Engineer: A lone aromatic residue, a phenylalanine near the tail, marks this site on the thiamine biosynthesis protein ThiS from Cetobacterium.

The target is: MNFKFNGESISLDSTSTIKEFIHSLNLNTDGLIILFNDNIIKKENFDIAIEEGCSIEVLNFVCGG

The starting minibinder is: SRMARLMREIRIFMKFMEFVANNPDANEYMDDLIALTKFITRALERAEPTRAILETHDNLVELRDFLLANEGDHARQKAEARKILARLRRALQ

Predicted starting complex, target first:
Amino acid sequence: MNFKFNGESISLDSTSTIKEFIHSLNLNTDGLIILFNDNIIKKENFDIAIEEGCSIEVLNFVCGG
Amino acid sequence: SRMARLMREIRIFMKFMEFVANNPDANEYMDDLIALTKFITRALERAEPTRAILETHDNLVELRDFLLANEGDHARQKAEARKILARLRRALQ
């Protein structure tokens, strides 16, 4: 499975949802704005499956330490 | 680069502004818009003060203050967001 995340190529061994991928990065979906293929997706739709060749962009307003 | 990352964040933020301002089903995202406006404003304060950065900062301070002053009045908040978005598009083209 290959897709773009914030402009960088990502390769996963299996399919996952956007929510699962974000959680795997130790990020909370609260406070995130997510674009899937250049479209804003609503919070109730974060369980959609990542697709081969898709683009995901995330804006996170949690400050890192 | 830090500047390239900031410009990408501003571009994404502007797409979100448009979504919230123009989508009647997006009222639930107004608190998120307020929070992101504050976050991006602070990031701009830490950036190199180019003309584009300073102009963007001034516009987002105006937006932030308006959104906070008009909580609960989504129509006014959306109209202001549309106005500020148009200014940002001109400033950053």

Analyst: All structures and outcomes here are computational predictions, not measurements, so they are likely but unverified.

Engineer: The first round swaps the binder's alanine 35 to methionine, on helix 2, where it grazes target Phe61. What happens?

Analyst: It comes out level with the baseline, the best design so far. Methionine finds no lasting contact, so its length seems to add nothing.

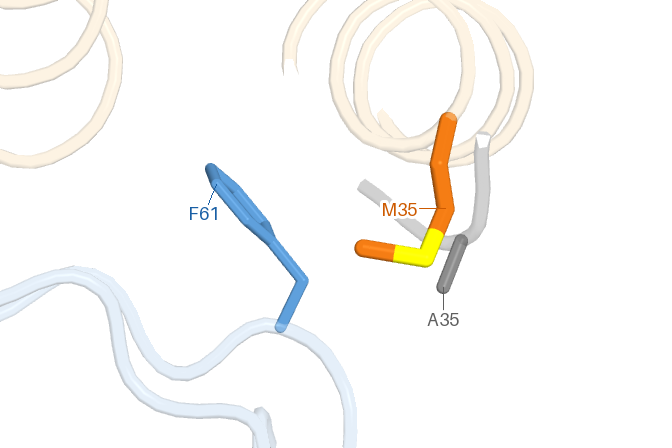
Alanine 35 to methionine near target Phe61, with the old side chain gray, the new one orange and target residues blue. These views use one predicted model apiece and draw its polar contacts as dashes; the text follows the consensus of the predictions, so the two can differ.

Engineer: And isoleucine 12 to proline, on helix 1, against target Glu57 and Leu59?

Analyst: The prediction hardly moves. Proline meets target Asn6 and Leu59, and binder Phe16 also reaches Leu59, perhaps offsetting proline's usual strain on a helix.

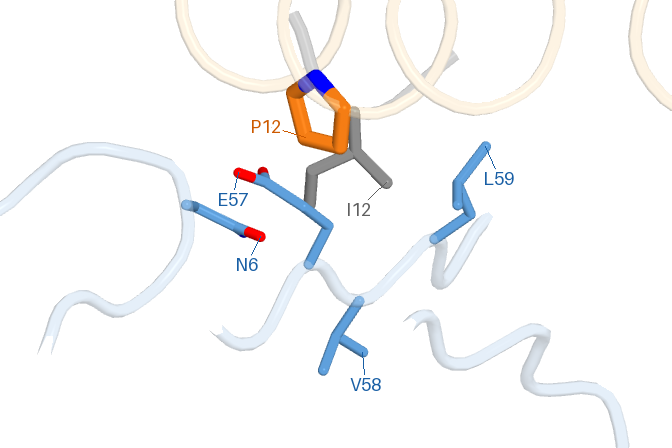
Isoleucine 12 to proline near target Asn6, Glu57 and Leu59, with the old binder overlaid on the new pose.

Engineer: What about phenylalanine 19 to tyrosine, on helix 1, resting on target Ile40?

Analyst: A tie. Tyrosine keeps that contact, suggesting either ring serves.

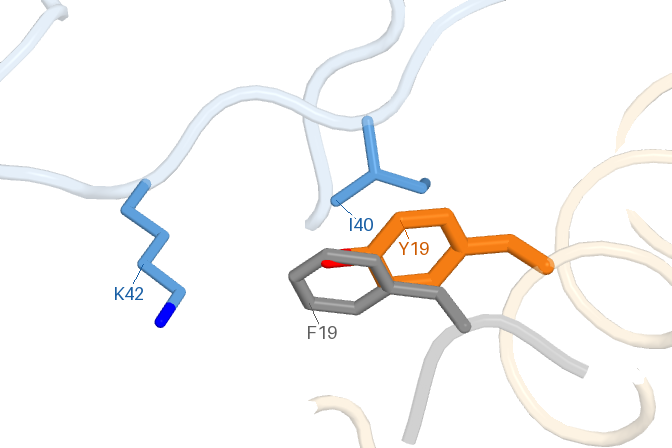
Phenylalanine 19 to tyrosine near target Ile40 and Lys42.

Engineer: Lysine 15 to arginine? This helix 1 lysine lies against target Leu35 and forms a salt bridge with Asp38.

Analyst: That comes out behind in the prediction. Arginine pairs with target Asp38 and Glu57 but leaves Leu35, so lysine's nonpolar stem may matter more than another charge pair.

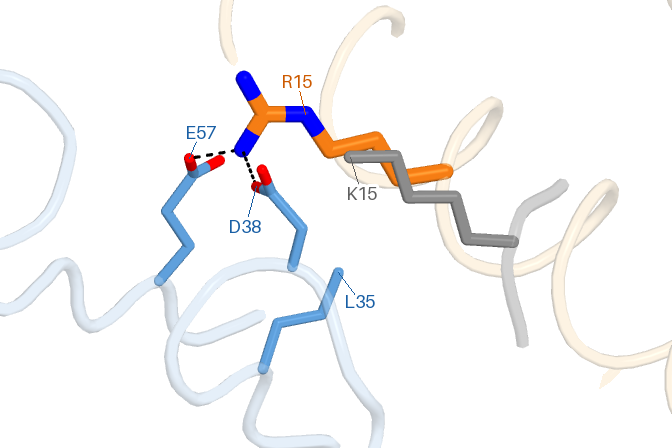
Lysine 15 to arginine near target Leu35, Asp38 and Glu57.

Engineer: How does phenylalanine 39 to leucine fare, on helix 2, against target Cys63?

Analyst: About even. Leucine has no stable partner, but binder Glu9 and Ile40 pick up target Phe61, which may compensate.

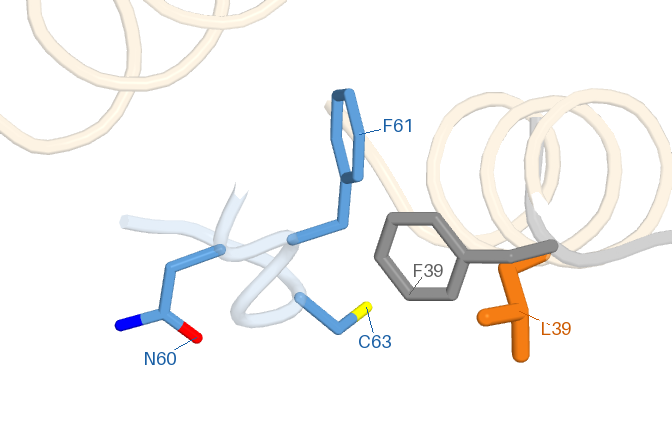
Phenylalanine 39 to leucine near target Phe61 and Cys63.

Engineer: And aspartate 32 to tyrosine, on helix 2, touching target Ile33?

Analyst: It draws level. The ring meets the same isoleucine, apparently gaining nothing from its bulk.

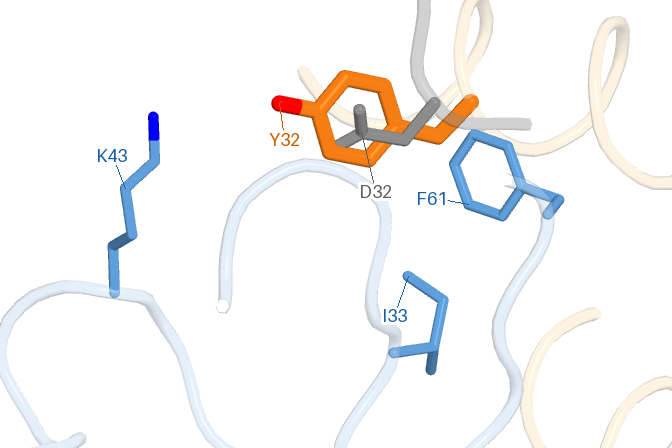
Aspartate 32 to tyrosine near target Ile33, Lys43 and Phe61.

Engineer: What of phenylalanine 16 to glutamate, on helix 1, covering target Ile33 and Ile40?

Analyst: It comes out far behind, with no reliable placement on the target. A charge probably cannot replace a ring against two oily side chains.

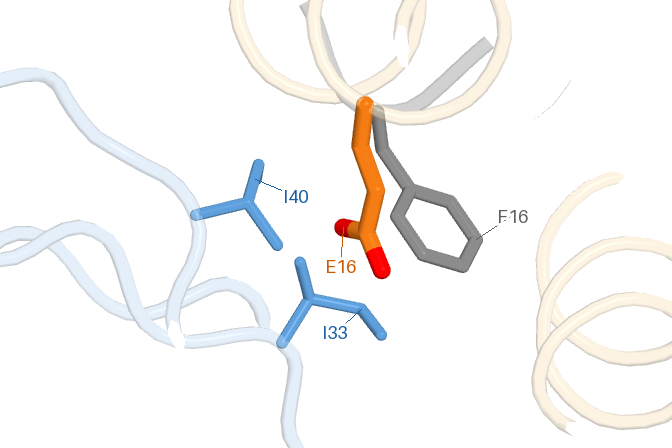
Phenylalanine 16 to glutamate, overlaid on the earlier pose, near target Ile33 and Ile40.

Engineer: Arginine 8 to glutamate, on helix 1, where it brushes target Asn6?

Analyst: No real change. Glutamate only skims target Asn6 and Gly7, while binder Arg11 pairs with target Glu57. The position seems peripheral in this pose.

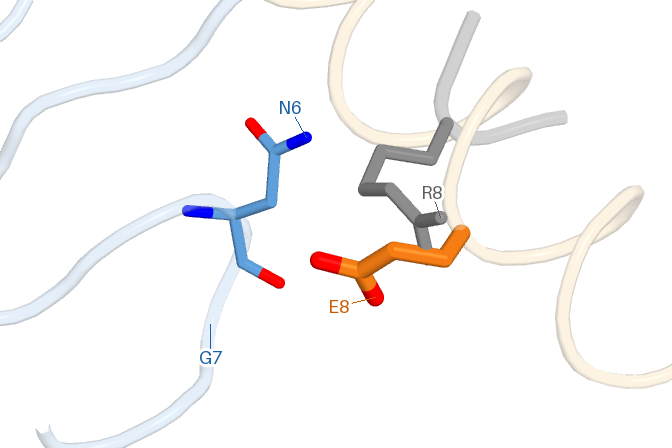
Arginine 8 to glutamate near target Asn6 and Gly7.

Engineer: And leucine 36 to methionine, on helix 2, against target Leu59 and Phe61?

Analyst: The two finish level. Methionine keeps both contacts, plausibly because it is similarly sized and nonpolar.

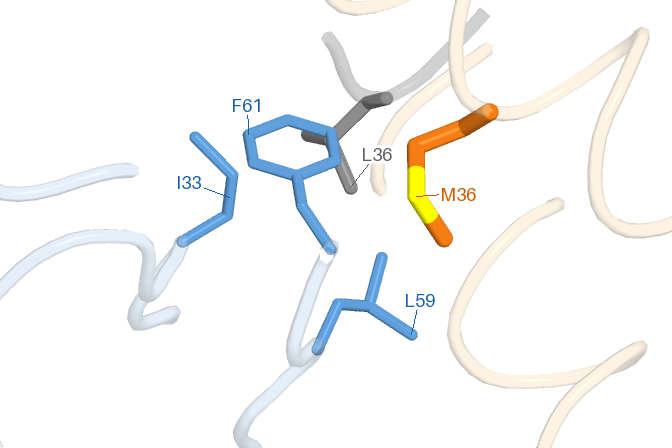
Leucine 36 to methionine near target Leu59 and Phe61.

Engineer: What about lysine 15 to tryptophan, where lysine holds target Leu35 and Asp38?

Analyst: The prediction puts it far behind and settles on no convincing pose. The rigid, uncharged ring cannot form the salt bridge and may crowd the site.

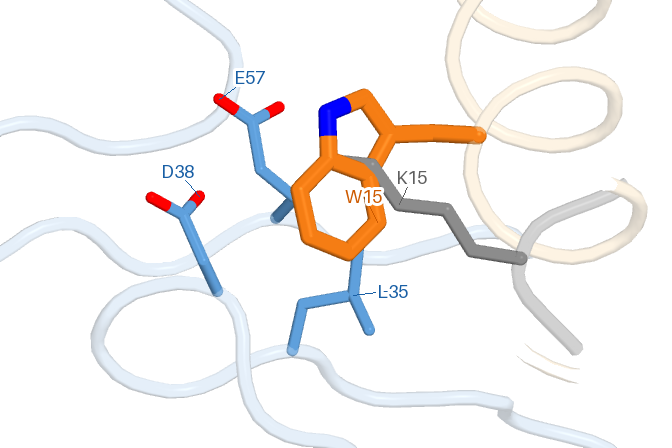
Lysine 15 to tryptophan near target Leu35, Asp38 and Glu57.

Engineer: Alanine 35 to glycine, at that faint contact with target Phe61?

Analyst: Level, so the starting design remains the baseline. Like methionine, glycine makes no steady contact, suggesting little depends on this side chain here.

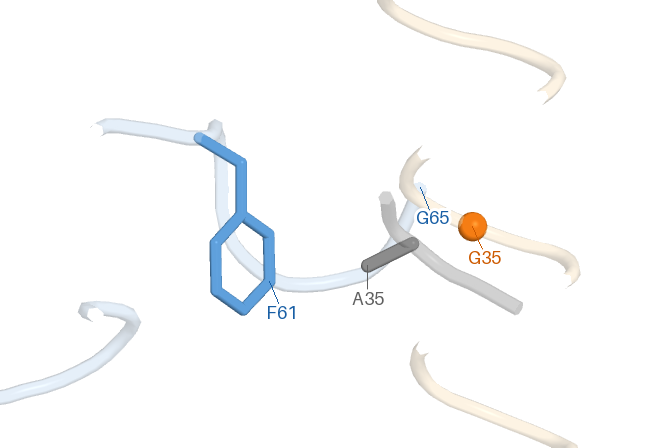
Alanine 35 to glycine near target Phe61 and Gly65.

Engineer: And tyrosine 29 to glutamate, on helix 2, just grazing target Ile41 and Lys42?

Analyst: It comes out far ahead in the prediction and becomes the baseline. Glutamate only brushes target Lys42, but binder Arg8 gains a salt bridge to target Glu57 and hydrogen bonds to Asn6 and the Val58 backbone. Binder Ile12 loses target Glu57, and binder Lys15 loses its salt bridge. Attraction toward Lys42 may shift the pose, though the local contact alone doesn't explain the gain.

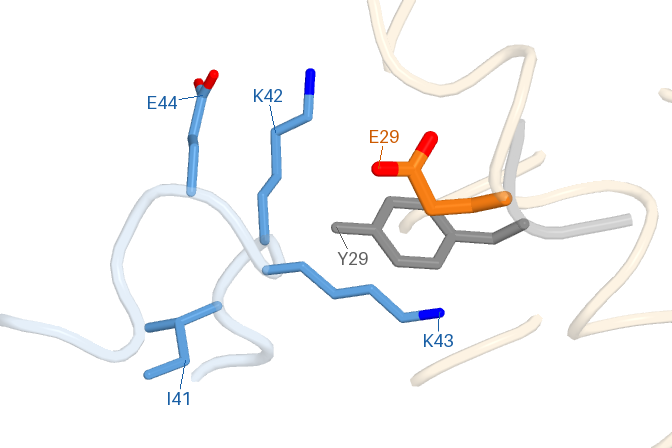
Tyrosine 29 to glutamate near target Ile41, Lys42 and Lys43.

Engineer: What about arginine 8 to methionine, with arginine now engaging target Asn6, Glu57 and Val58?

Analyst: It falls far behind. Methionine leans on Asn6 without those polar links, which probably matter in this pose. New salt bridges from binder Lys15 don't make up the difference.

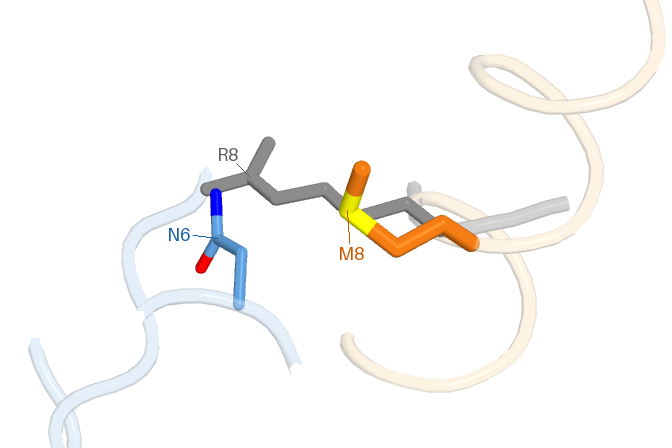
Arginine 8 to methionine near target Asn6, with the old binder overlaid on the new pose.

Engineer: And phenylalanine 39 to leucine on this baseline, where the ring meets target Phe61?

Analyst: This time it comes out far behind. Leucine touches target Phe61 and Cys63, while binder Arg8 loses its salt bridge. Contact between the two rings may count in this pose, so a swap tolerated on one background can be costly on another.

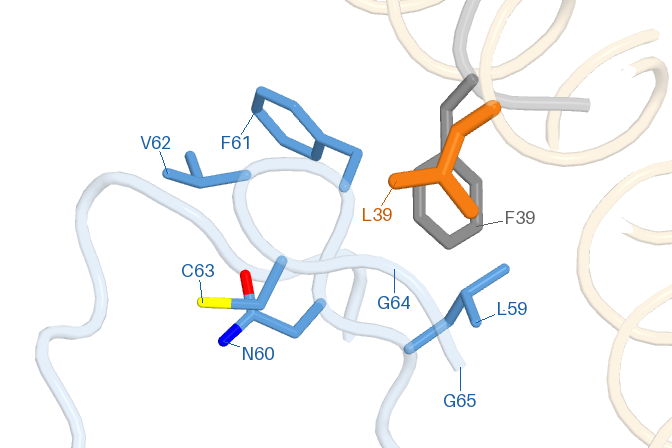
Phenylalanine 39 to leucine near target Leu59, Phe61 and Cys63.

Engineer: Phenylalanine 16 to threonine, over target Ile33 and Ile40?

Analyst: Far behind in the prediction, with no dependable pose. Threonine is uncharged, so losing the large hydrophobic ring is probably the problem it shares with glutamate.

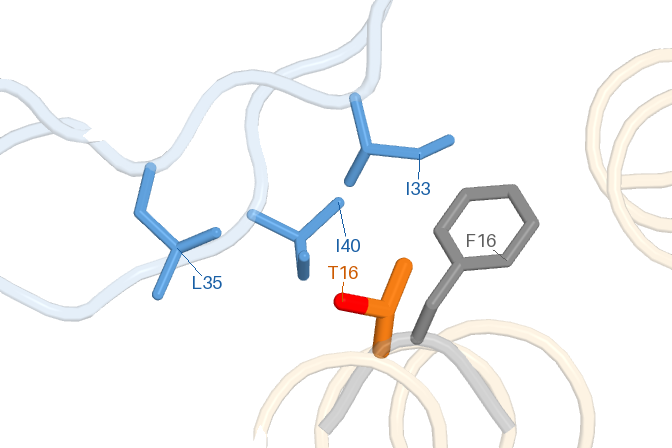
Phenylalanine 16 to threonine, overlaid on the earlier pose, near target Ile33, Leu35 and Ile40.

Engineer: How about leucine 36 to alanine, where leucine touches target Leu59 and Phe61?

Analyst: That comes out ahead and is carried forward. Alanine keeps Phe61, binder Phe39 takes over Leu59, and binder Ile12 gains target Glu57 and Val58, although binder Arg8 gives up its salt bridge. A small side chain may let the helices settle closer than leucine or methionine allows.

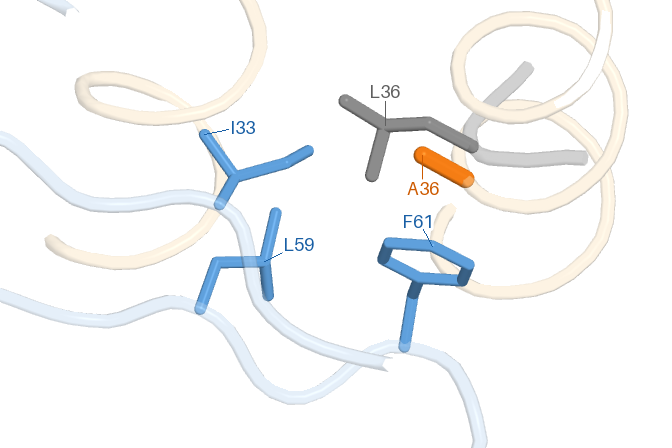
Leucine 36 to alanine near target Ile33, Leu59 and Phe61.

Engineer: And the binder's isoleucine 40 to lysine, on helix 2, against target Leu59?

Analyst: It lands behind the baseline. Lysine scarcely reaches Leu59, binder Phe39 slips off it, and binder Ile12 loses target Ile33 and Val58. A charge likely unsettles this nonpolar patch.

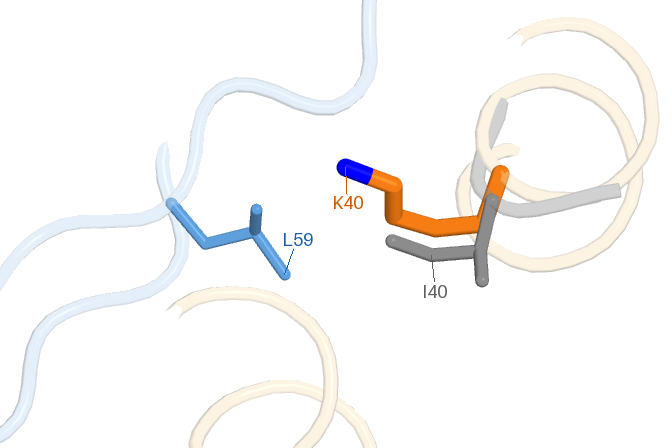
Isoleucine 40 to lysine near target Leu59.

Engineer: Arginine 46 to glutamate, on helix 2, with no regular target contact?

Analyst: The prediction is essentially unchanged. Glutamate finds no partner either, so the reversed charge probably lies outside the interface.

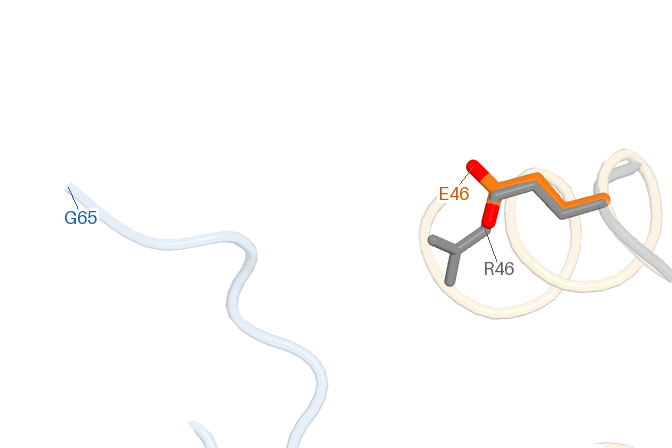
Arginine 46 to glutamate, shown with target Gly65.

Engineer: And histidine 74 to phenylalanine, on helix 4, away from the target?

Analyst: It comes out even. Phenylalanine also stays clear, presumably too distant to matter.

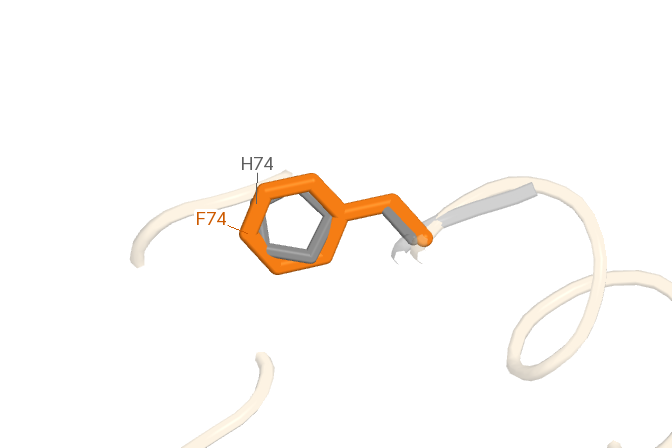
Histidine 74 to phenylalanine, with no target residue close enough to draw.

Engineer: Which design is best overall?

Analyst: The one combining tyrosine 29 to glutamate with leucine 36 to alanine. It comes out far ahead of the start, with a confidently predicted interface.

Its sequence is: SRMARLMREIRIFMKFMEFVANNPDANEEMDDLIAATKFITRALERAEPTRAILETHDNLVELRDFLLANEGDHARQKAEARKILARLRRALQ

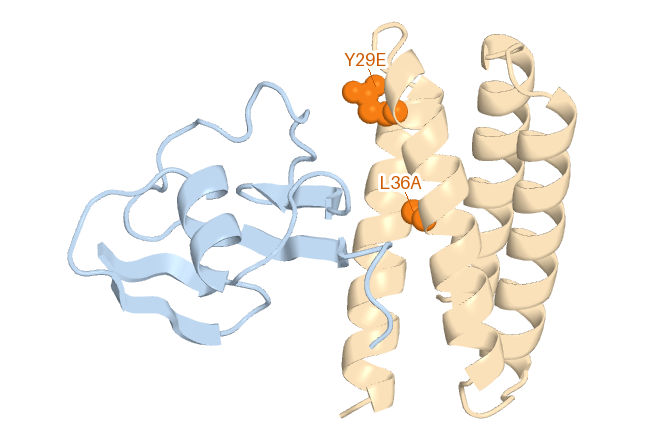
The final complex, with the target pale blue, the binder pale orange and the changed side chains as orange spheres.

Engineer: So what does this target want from a binder?

Analyst: The predictions favor a hydrophobic center with polar edges. On helix 1, they favor a large ring at 16 over target Ile33 and Ile40, with either phenylalanine or tyrosine at 19. Lysine suits 15, against target Leu35 and Asp38, and arginine suits 8, by target Asn6, once the binder carries Glu29. Binder Ile12 sits centrally, though proline is tolerated in the starting design.

On helix 2, they favor glutamate at 29, which ultimately forms a salt bridge with target Lys42, as binder Asp32 does with target Lys43. Around target Leu59 and Phe61, they favor a small residue at 36, an aromatic at 39 and a nonpolar one at 40. They argue against removing the rings at 16 or 39, enlarging the side chain at 15, or putting a positive charge at 40.